Side-chain swaps in a minibinder against baculoviral IAP repeat-containing protein 5-like

The target was baculoviral IAP repeat-containing protein 5-like from Cecidomyiini, possibly a single domain of it.

Target sequence: MPGVSENPNYYFSEKDRKASFKSWPFTERHECSITKMAEAGFYWCGTMQENDAAACFLCGKVLDGWESTDDPWSEHKKHSPQCAFVKFGRPEDDLTVGEQLDLLDLYVQKVFDKKLDEAMKVLTELGNKARNAIQTKLKSND

Starting binder sequence: RERRESRRGGSREEEVRRRRARISTKIMARYFEKFEEFVESGGSPEEVALLLELLAEIFKEALDFL

The two are predicted to dock like this:
Amino acid sequence: MPGVSENPNYYFSEKDRKASFKSWPFTERHECSITKMAEAGFYWCGTMQENDAAACFLCGKVLDGWESTDDPWSEHKKHSPQCAFVKFGRPEDDLTVGEQLDLLDLYVQKVFDKKLDEAMKVLTELGNKARNAIQTKLKSND
Amino acid sequence: RERRESRRGGSREEEVRRRRARISTKIMARYFEKFEEFVESGGSPEEVALLLELLAEIFKEALDFL
């Protein structure tokens, strides 16, 4: 698909998190509504078979088994008390510009450090496999 | 409680831009550190060239995000 969606693999913005919810089983009348889930840092990571899985954009905690009366902030804090977004405890629009930039710094470091680590791991594994294949071939010739 | 910032020798836009530039600089420094570790570990010239291409793509993605 040449036009990559602006609802990307990055869920730093509340708008993108809210847009991620495709088959969420709760309505806006419920405590764990899409709006309140996105405000509390969650994006949808479910499937049609398991449609109530959501993950935090920052700490990565995945929660499922939601009930209509669950408060997303309370569940987030309960299961991930050390999450930096939980420590702020307020939606994106209630944060100062400085607080939003602090979150951006943490988010970018985490996401792109992970991408770096994954790239390094792949290259190391390819190099090891190539060396092992050469060594095995040399032994079999003898 | 929202805080209103007055202008003190620079615009709010300029301060945001400086913070974003500092974030990208930290990513670049981290990537150079890992690149140096890979070269010191004995990565082949082909592996080093591929790593440079991957780092450039990841860094460009970070700049576009920021």
């Amino acid at each position: 698909m040449p036009g990559v969606s602006e609802n990307p693999n990055y869920y730093f913005s509340e708008k993108d998190r809210k847009a991620s919810f495709k088959s969420w089983p709760f309505t806006e009348r419920h405590e764990c509504s899409i709006t309140k889930m996105a405000e509390a840092g969650f994006y949808w990571c479910g499937t049609m078979q398991e449609n109530d899985a959501a993950a935090c954009f920052l700490c990565g905690k995945v929660l499922d088994g939601w009930e209509s009366t669950d408060d997303p902030w309370s569940e987030h804090k309960k299961h991930s008390p050390q999450c930096a977004f939980v420590k702020f405890g307020r939606p994106e629009d209630d944060l100062t510009v400085g607080e939003q930039l602090d979150l951006l710094d943490l988010y970018v470091q985490k996401v792109f450090d992970k991408k770096l680590d994954e790239a390094m791991k792949v290259l190391t594994e390819l190099g090891n496999k190539a060396r092992n294949a050469i060594q095995t071939k040399l032994k079999s010739n003898d | 409680r929202e805080r209103r910032e007055s202008r003190r020798g620079g615009s709010r836009e300029e301060e945001v831009r400086r913070r974003r530039a500092r974030i990208s600089t930290k990513i670049m420094a981290r990537y150079f550190e890992k690149f140096e570790e890979f070269v010191e570990s004995g990565g082949s010239p082909e592996e080093v060239a591929l790593l440079l291409e991957l780092l450039a793509e990841i860094f460009k993605e970070a700049l576009d995000f920021l």

All structures and effects described here came from computational prediction, not measurement, and may not reflect real binding.

1. K26->R. In the starting design, the first lead, K26 on binder helix 1 formed a salt bridge with target D105 and lay against target Q109. The variant was predicted to bind about as strongly as the current lead, and the swap was not kept. R26 made the same two contacts. Both side chains are long and positively charged, which probably let one stand in for the other in this setting.

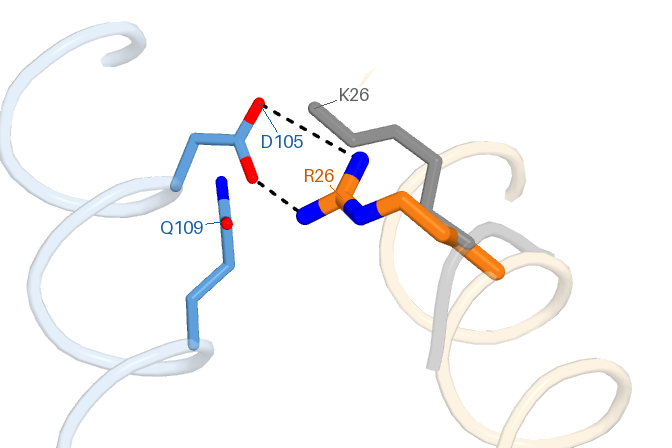
K26->R beside target D105 and Q109, with the old side chain in gray, the new one in orange and target residues in blue. Each close-up shows one of several predicted models, with close polar atoms joined by dashes; only those that persist from model to model count as bonds in the text.

2. I23->L. I23, on binder helix 1, rested against L104, D105 and V108 of the target. Versus the current lead, the variant was predicted to be a far weaker binder, and it was set aside. No reliable bound structure emerged. Leucine is as large and as hydrophobic as isoleucine but branches one carbon farther from the backbone, so the fit to this patch may have depended on exact shape.

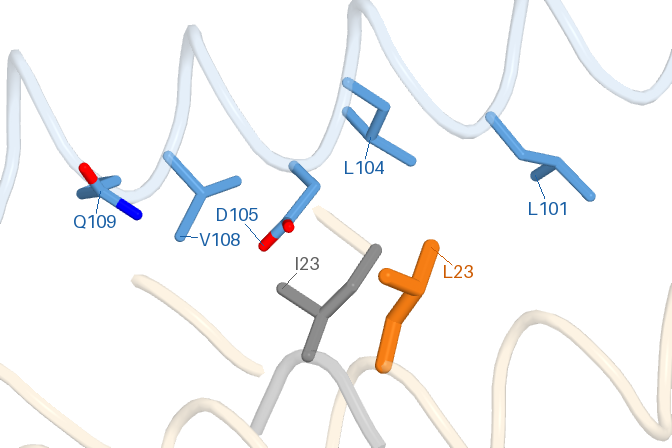
I23->L with target L101, L104, D105, V108 and Q109.

3. R19->Q. R19, on binder helix 1, leaned on target L101 and paired its charge with target D102. The predicted result was a setback, and the lead was unchanged. Q19 still touched L101, but the salt bridge was gone. Glutamine is polar yet uncharged, suggesting that the positive charge opposite D102 had been useful.

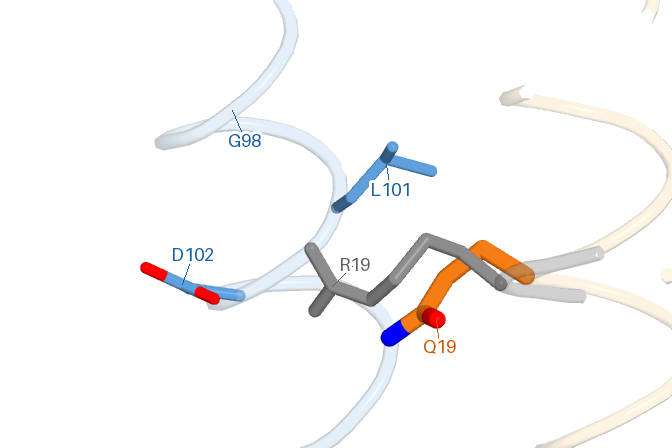
R19->Q with target G98, L101 and D102.

4. E47->V. E47, on binder helix 2, only grazed target L123, G127 and R131. Modeling suggested that the binder lost much of its affinity upon this swap, which was discarded. The variant could not be placed on the target with confidence. Such light contacts did not readily explain so large an effect. Possible causes were the removal of a negative charge near R131 and the poorer suitability of valine for a helix.

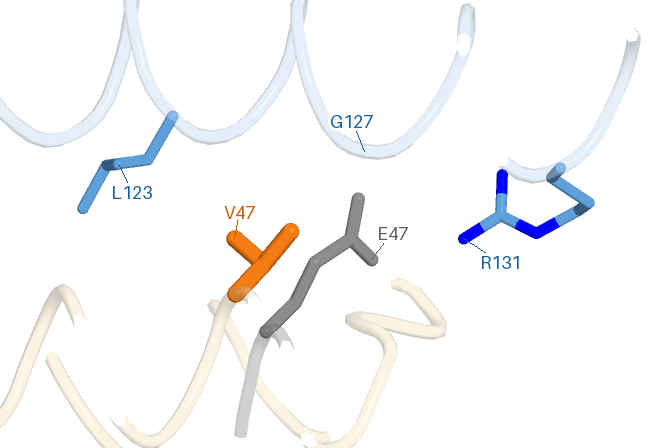
E47->V with target L123, G127 and R131.

5. R19->I. This swap returned to the binder arginine that touched target L101 and formed a salt bridge with D102. Relative to the current lead, the variant was expected to bind worse, and R19 was retained. Like glutamine, isoleucine kept the L101 contact and lost the pairing with D102. A polar and a hydrophobic replacement had now both fallen short, which pointed to the charge they both lacked.

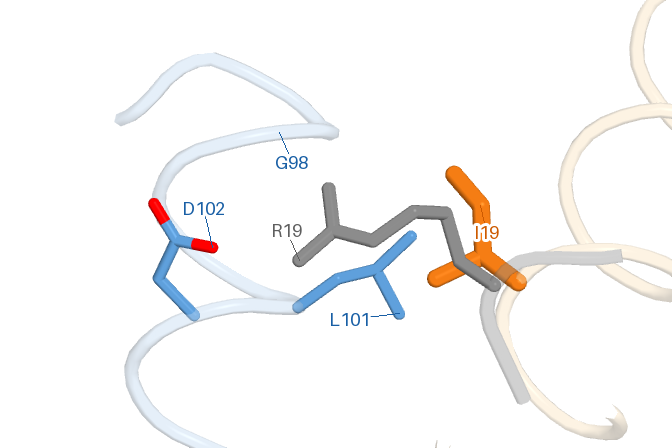
R19->I with target G98, L101 and D102.

6. E61->I. E61, on binder helix 2, hydrogen-bonded to Y10 in a target loop, formed a salt bridge with target K115, and lay against both of these and F112. In the prediction, the variant looked like a much worse binder than the current lead, and it was dropped. Its position on the target was uncertain. Isoleucine can make neither polar interaction, and its hydrophobic surface was presumably a poor substitute for a carboxylate serving two partners.

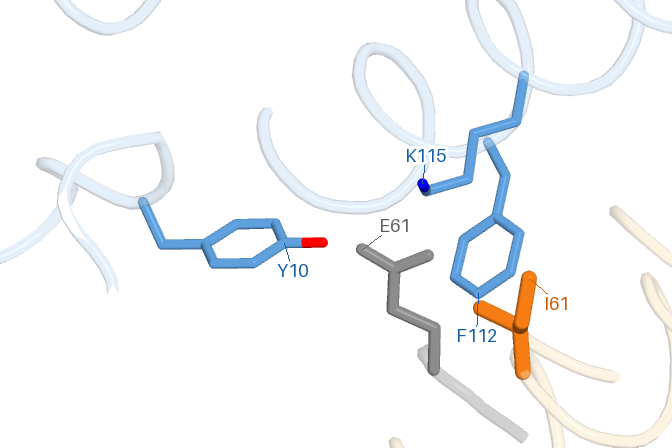
E61->I with target Y10, F112 and K115.

7. F38->G. The ring of F38, on binder helix 1, covered target M120 and L123. The variant was predicted to bind far less strongly than the current lead and was not pursued. Modeling gave no dependable complex. Glycine removed the entire side chain from a hydrophobic patch and also tends to destabilize helices, so lost packing, a looser fold or both could have been responsible.

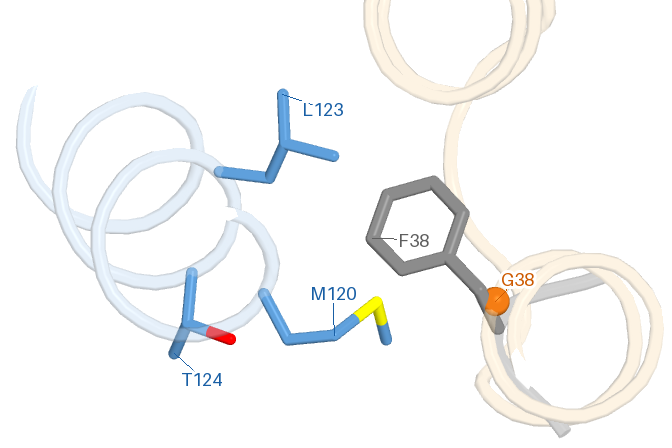
F38->G with target M120, L123 and T124.

8. I58->L. I58, on binder helix 2, sat against target F112 and K115. Versus the current lead, the variant was predicted to be the stronger binder, and it became the new lead. L58 touched K115 but no longer F112, while binder R20 came into contact with target L104. The contacts alone did not clearly account for the gain. Leucine favors helices more than isoleucine does, and its different branching may have let the binder settle more comfortably.

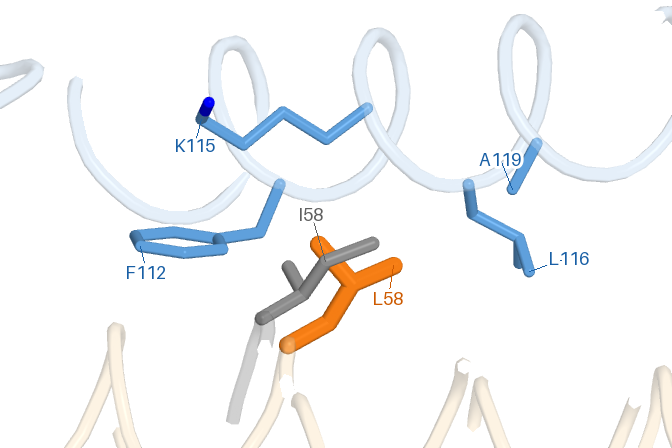
I58->L with target F112, K115, L116 and A119.

9. K26->R. The swap from variant 1 was repeated on the lead carrying L58, where binder K26 still paired with target D105 and touched Q109. This time the predicted result was a setback, and lysine stayed. R26 preserved the salt bridge but lost Q109, and the contact between binder R20 and target L104 also disappeared. Since the same swap had been neutral earlier, room for the bulkier arginine tip probably depended on how the rest of the binder was seated.

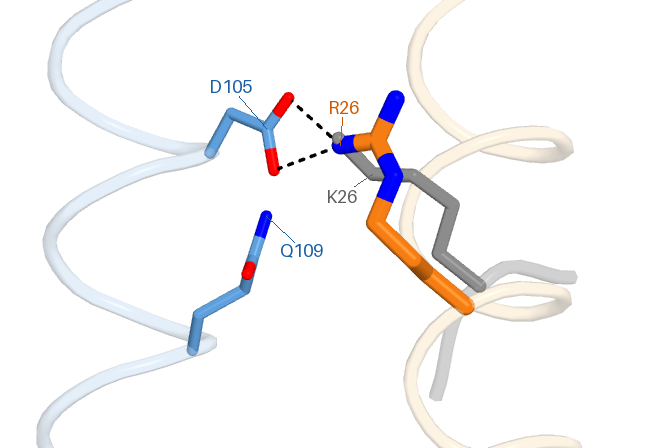
K26->R in the binder carrying L58, with target D105 and Q109.

10. L55->R. L55, on binder helix 2, made only marginal contact with target L116. Modeling suggested a large loss of affinity upon this swap, and the lead was left as it was. No trustworthy binding arrangement was found. The slight original contact offered little explanation, although a long, charged side chain may have been hard to accommodate beside L116 or between the binder's own helices.

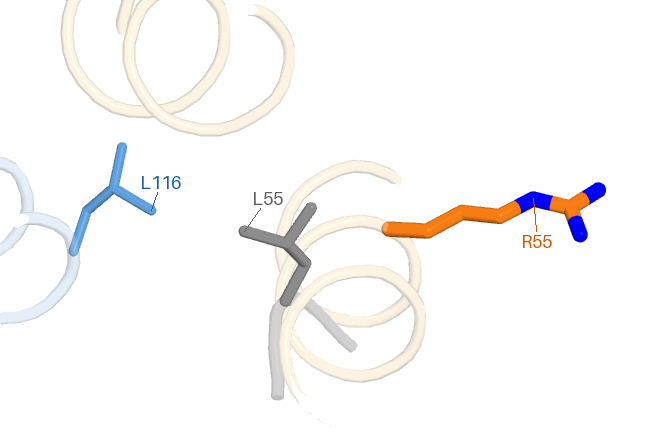
L55->R near target L116, with the variant superimposed on the earlier design's pose.

11. I27->L. I27, on binder helix 1, rested on target V108. Relative to the current lead, the variant was expected to bind better, so it took over as lead, carrying both L27 and L58. L27 lay against target F112 instead of V108. Elsewhere, binder I23 gained a backbone hydrogen bond to target Q109, and binder K34 gained salt bridges with target D113 and D117, while binder R20 left target L104. Leucine's shape may have suited the aromatic ring and allowed a small adjustment of helix 1 that brought these polar groups together.

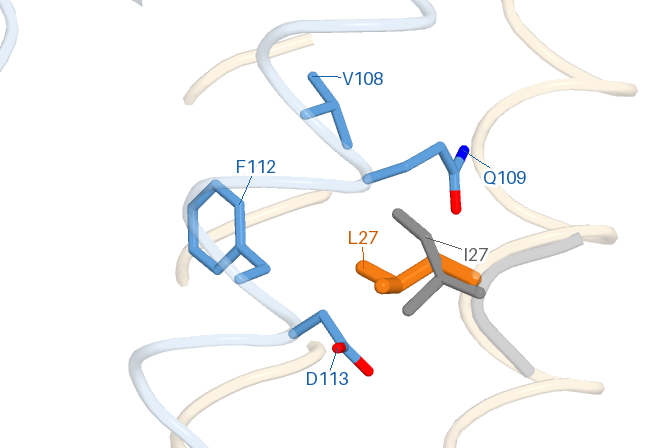
I27->L with target V108, Q109, F112 and D113.

12. Y31->H. Y31, on binder helix 1, hydrogen-bonded to the backbone of target F112 and lay against F112 and L116. In the prediction, the variant looked like neither a better nor a worse binder than the current lead, and tyrosine was kept. H31 reproduced all of these interactions, and binder L27 additionally touched target Q109. Either flat ring with a hydrogen-bond donor appeared able to fill this role.

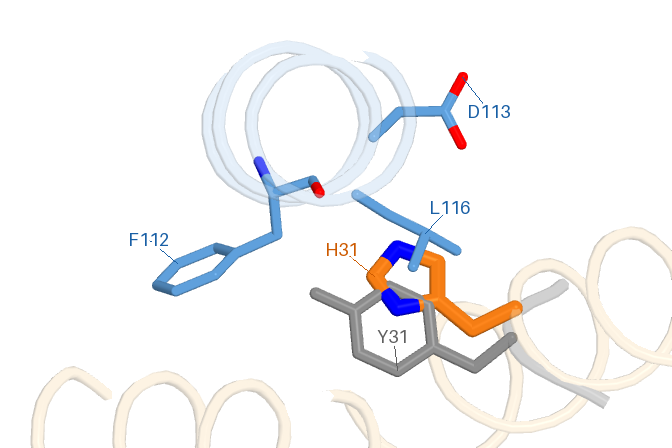
Y31->H with target F112, D113 and L116.

13. V16->I. V16, on binder helix 1, touched target L101 at one end of the interface. The variant was predicted to bind about as strongly as the current lead and was not carried forward. The longer I16 reached target V97 as well as L101. The added contact was peripheral and probably buried too little surface to matter.

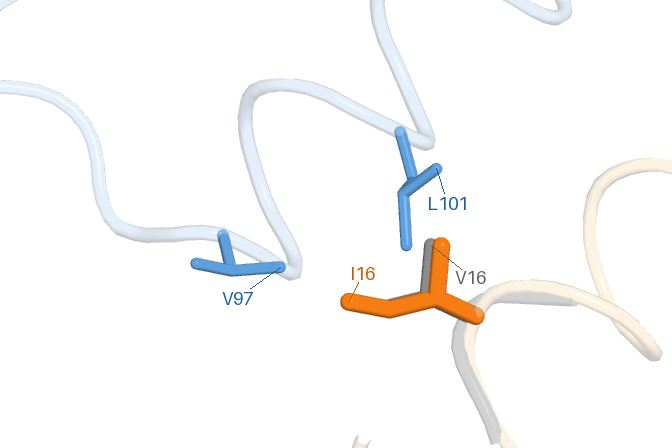
V16->I with target V97 and L101.

14. L58->A. In the current lead, L58 on binder helix 2 lay against target K115 and L116. Versus that lead, the variant was predicted to be a much weaker binder, and leucine remained. A58 made no consistent contact with the target. Alanine is very favorable in helices, so the likely cause was a gap where a larger hydrophobic side chain had met L116 and the nonpolar stem of K115.

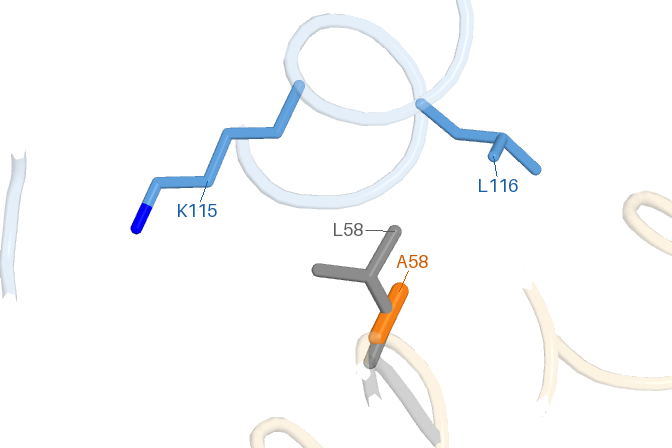
L58->A with target K115 and L116.

15. K26->F. Binder K26 continued to form its salt bridge with target D105 and to touch Q109. The predicted result was a severe setback, and the swap was abandoned. The modeled complex was too uncertain for contacts to be assigned. Phenylalanine put a rigid, uncharged ring against a polar, acidic surface. Together with the two arginine variants, this suggested that position 26 needed a positive charge and was best served by a slim, flexible side chain.

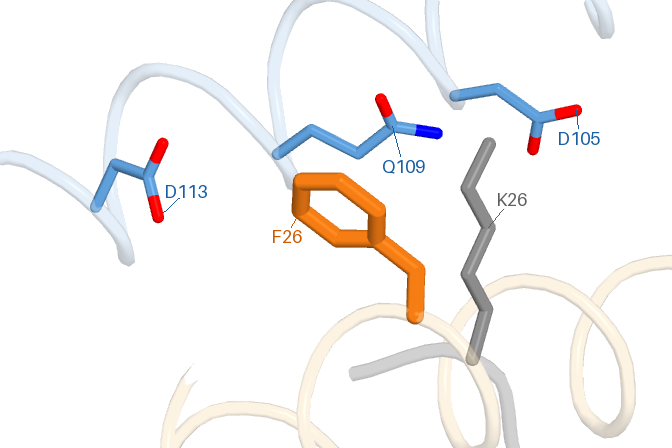
K26->F with target D105, Q109 and D113.

16. K34->M. K34, on binder helix 1, formed salt bridges with target D113 and D117 and ran alongside L116 and M120. Modeling suggested that the binder lost a great deal of affinity upon this swap, and it was not adopted. No well-defined binding mode was obtained. Methionine resembles the hydrocarbon portion of lysine but has no charge, so the loss probably came from depriving two aspartates of their partner.

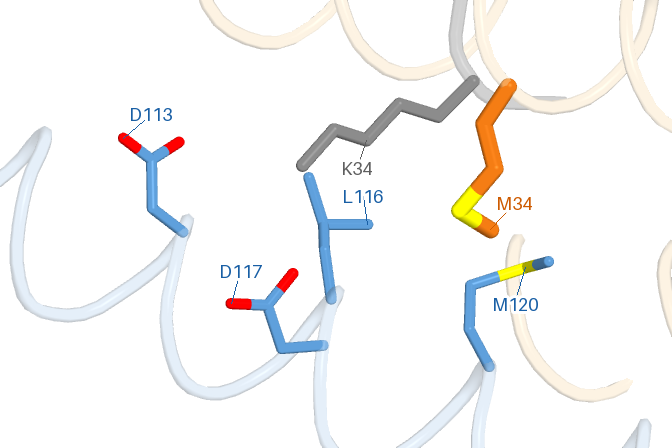
K34->M with target D113, L116, D117 and M120.

17. L58->F. This swap revisited the binder leucine that lay against target K115 and L116. Relative to the current lead, the variant was expected to bind about the same, and L58 was kept. F58 held both contacts and reached target A119, while binder L55 lost its contact with L116. The gain and loss may have offset each other. Across the residues tried, position 58 seemed to need hydrophobic bulk, with leucine preferred to isoleucine and no further benefit from a ring.

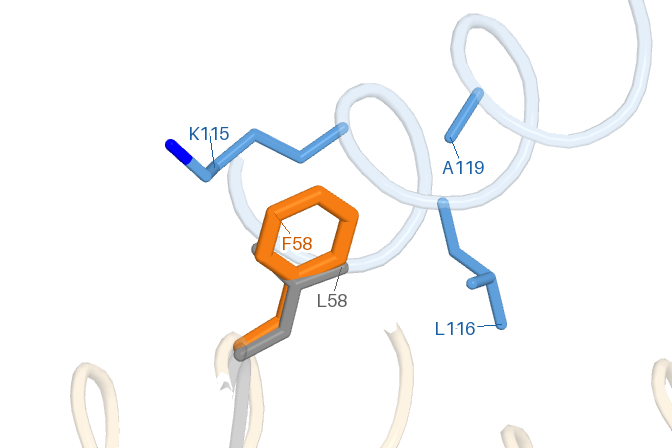
L58->F with target K115, L116 and A119.

18. A62->Q. The methyl group of A62, on binder helix 2, sat against target F112. In the prediction, the variant looked like a far worse binder than the current lead, and it was not taken further. Q62 still touched F112, but binder Y31 lost both its hydrogen bond and its packing with that residue, and binder I23 lost its backbone hydrogen bond to target Q109. The longer, polar side chain probably crowded the space around F112 and disturbed the seating of helix 1.

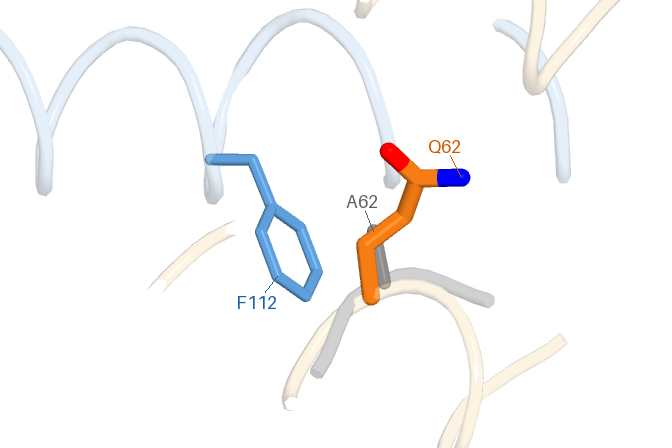
A62->Q with target F112.

The best design overall was variant 11, which differed from the start by I27->L/I58->L and was predicted, with a confidently modeled interface, to bind far better than the starting binder.

Final binder sequence: RERRESRRGGSREEEVRRRRARISTKLMARYFEKFEEFVESGGSPEEVALLLELLAELFKEALDFL

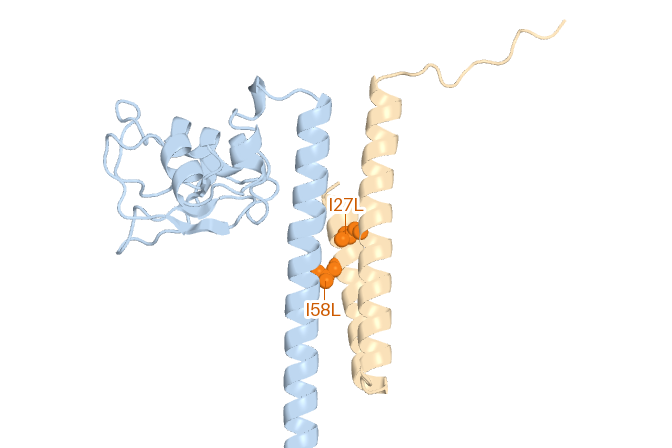
The final complex, with the target in pale blue, the binder in pale orange and the side chains that differ from the start as orange spheres.

The predictions favored a binder that laid two helices along the target's helical surface from L101 to R131, with hydrophobic side chains on its nonpolar stripe. Around target F112, they preferred leucine to isoleucine at binder positions 27 and 58, and accepted phenylalanine at 58. They also favored a hydrogen-bonding ring, tyrosine or histidine, at 31 and the small alanine at 62. Leucine was not a general improvement, since binder position 23 did far better with isoleucine against target L104 and V108. Binder F38 on target M120 and binder L55 on target L116 were best left in place. Binder R30, L50, L51, L54, F65 and L66 also contacted the target but were never varied.

The predictions equally favored matched charges beside that stripe. Binder helix 1 offered positive residues to the target's aspartates: R19 to D102, K26 to D105, and K34 to D113 and D117. Binder helix 2 offered glutamates: E61 to target K115 and Y10, and E47 to target R131, a salt bridge in the final model. The changes to avoid, according to the predictions, were neutralizing any of these charges, stripping bulk from position 38 or 58, placing arginine at 55, and putting a long, polar side chain at 62.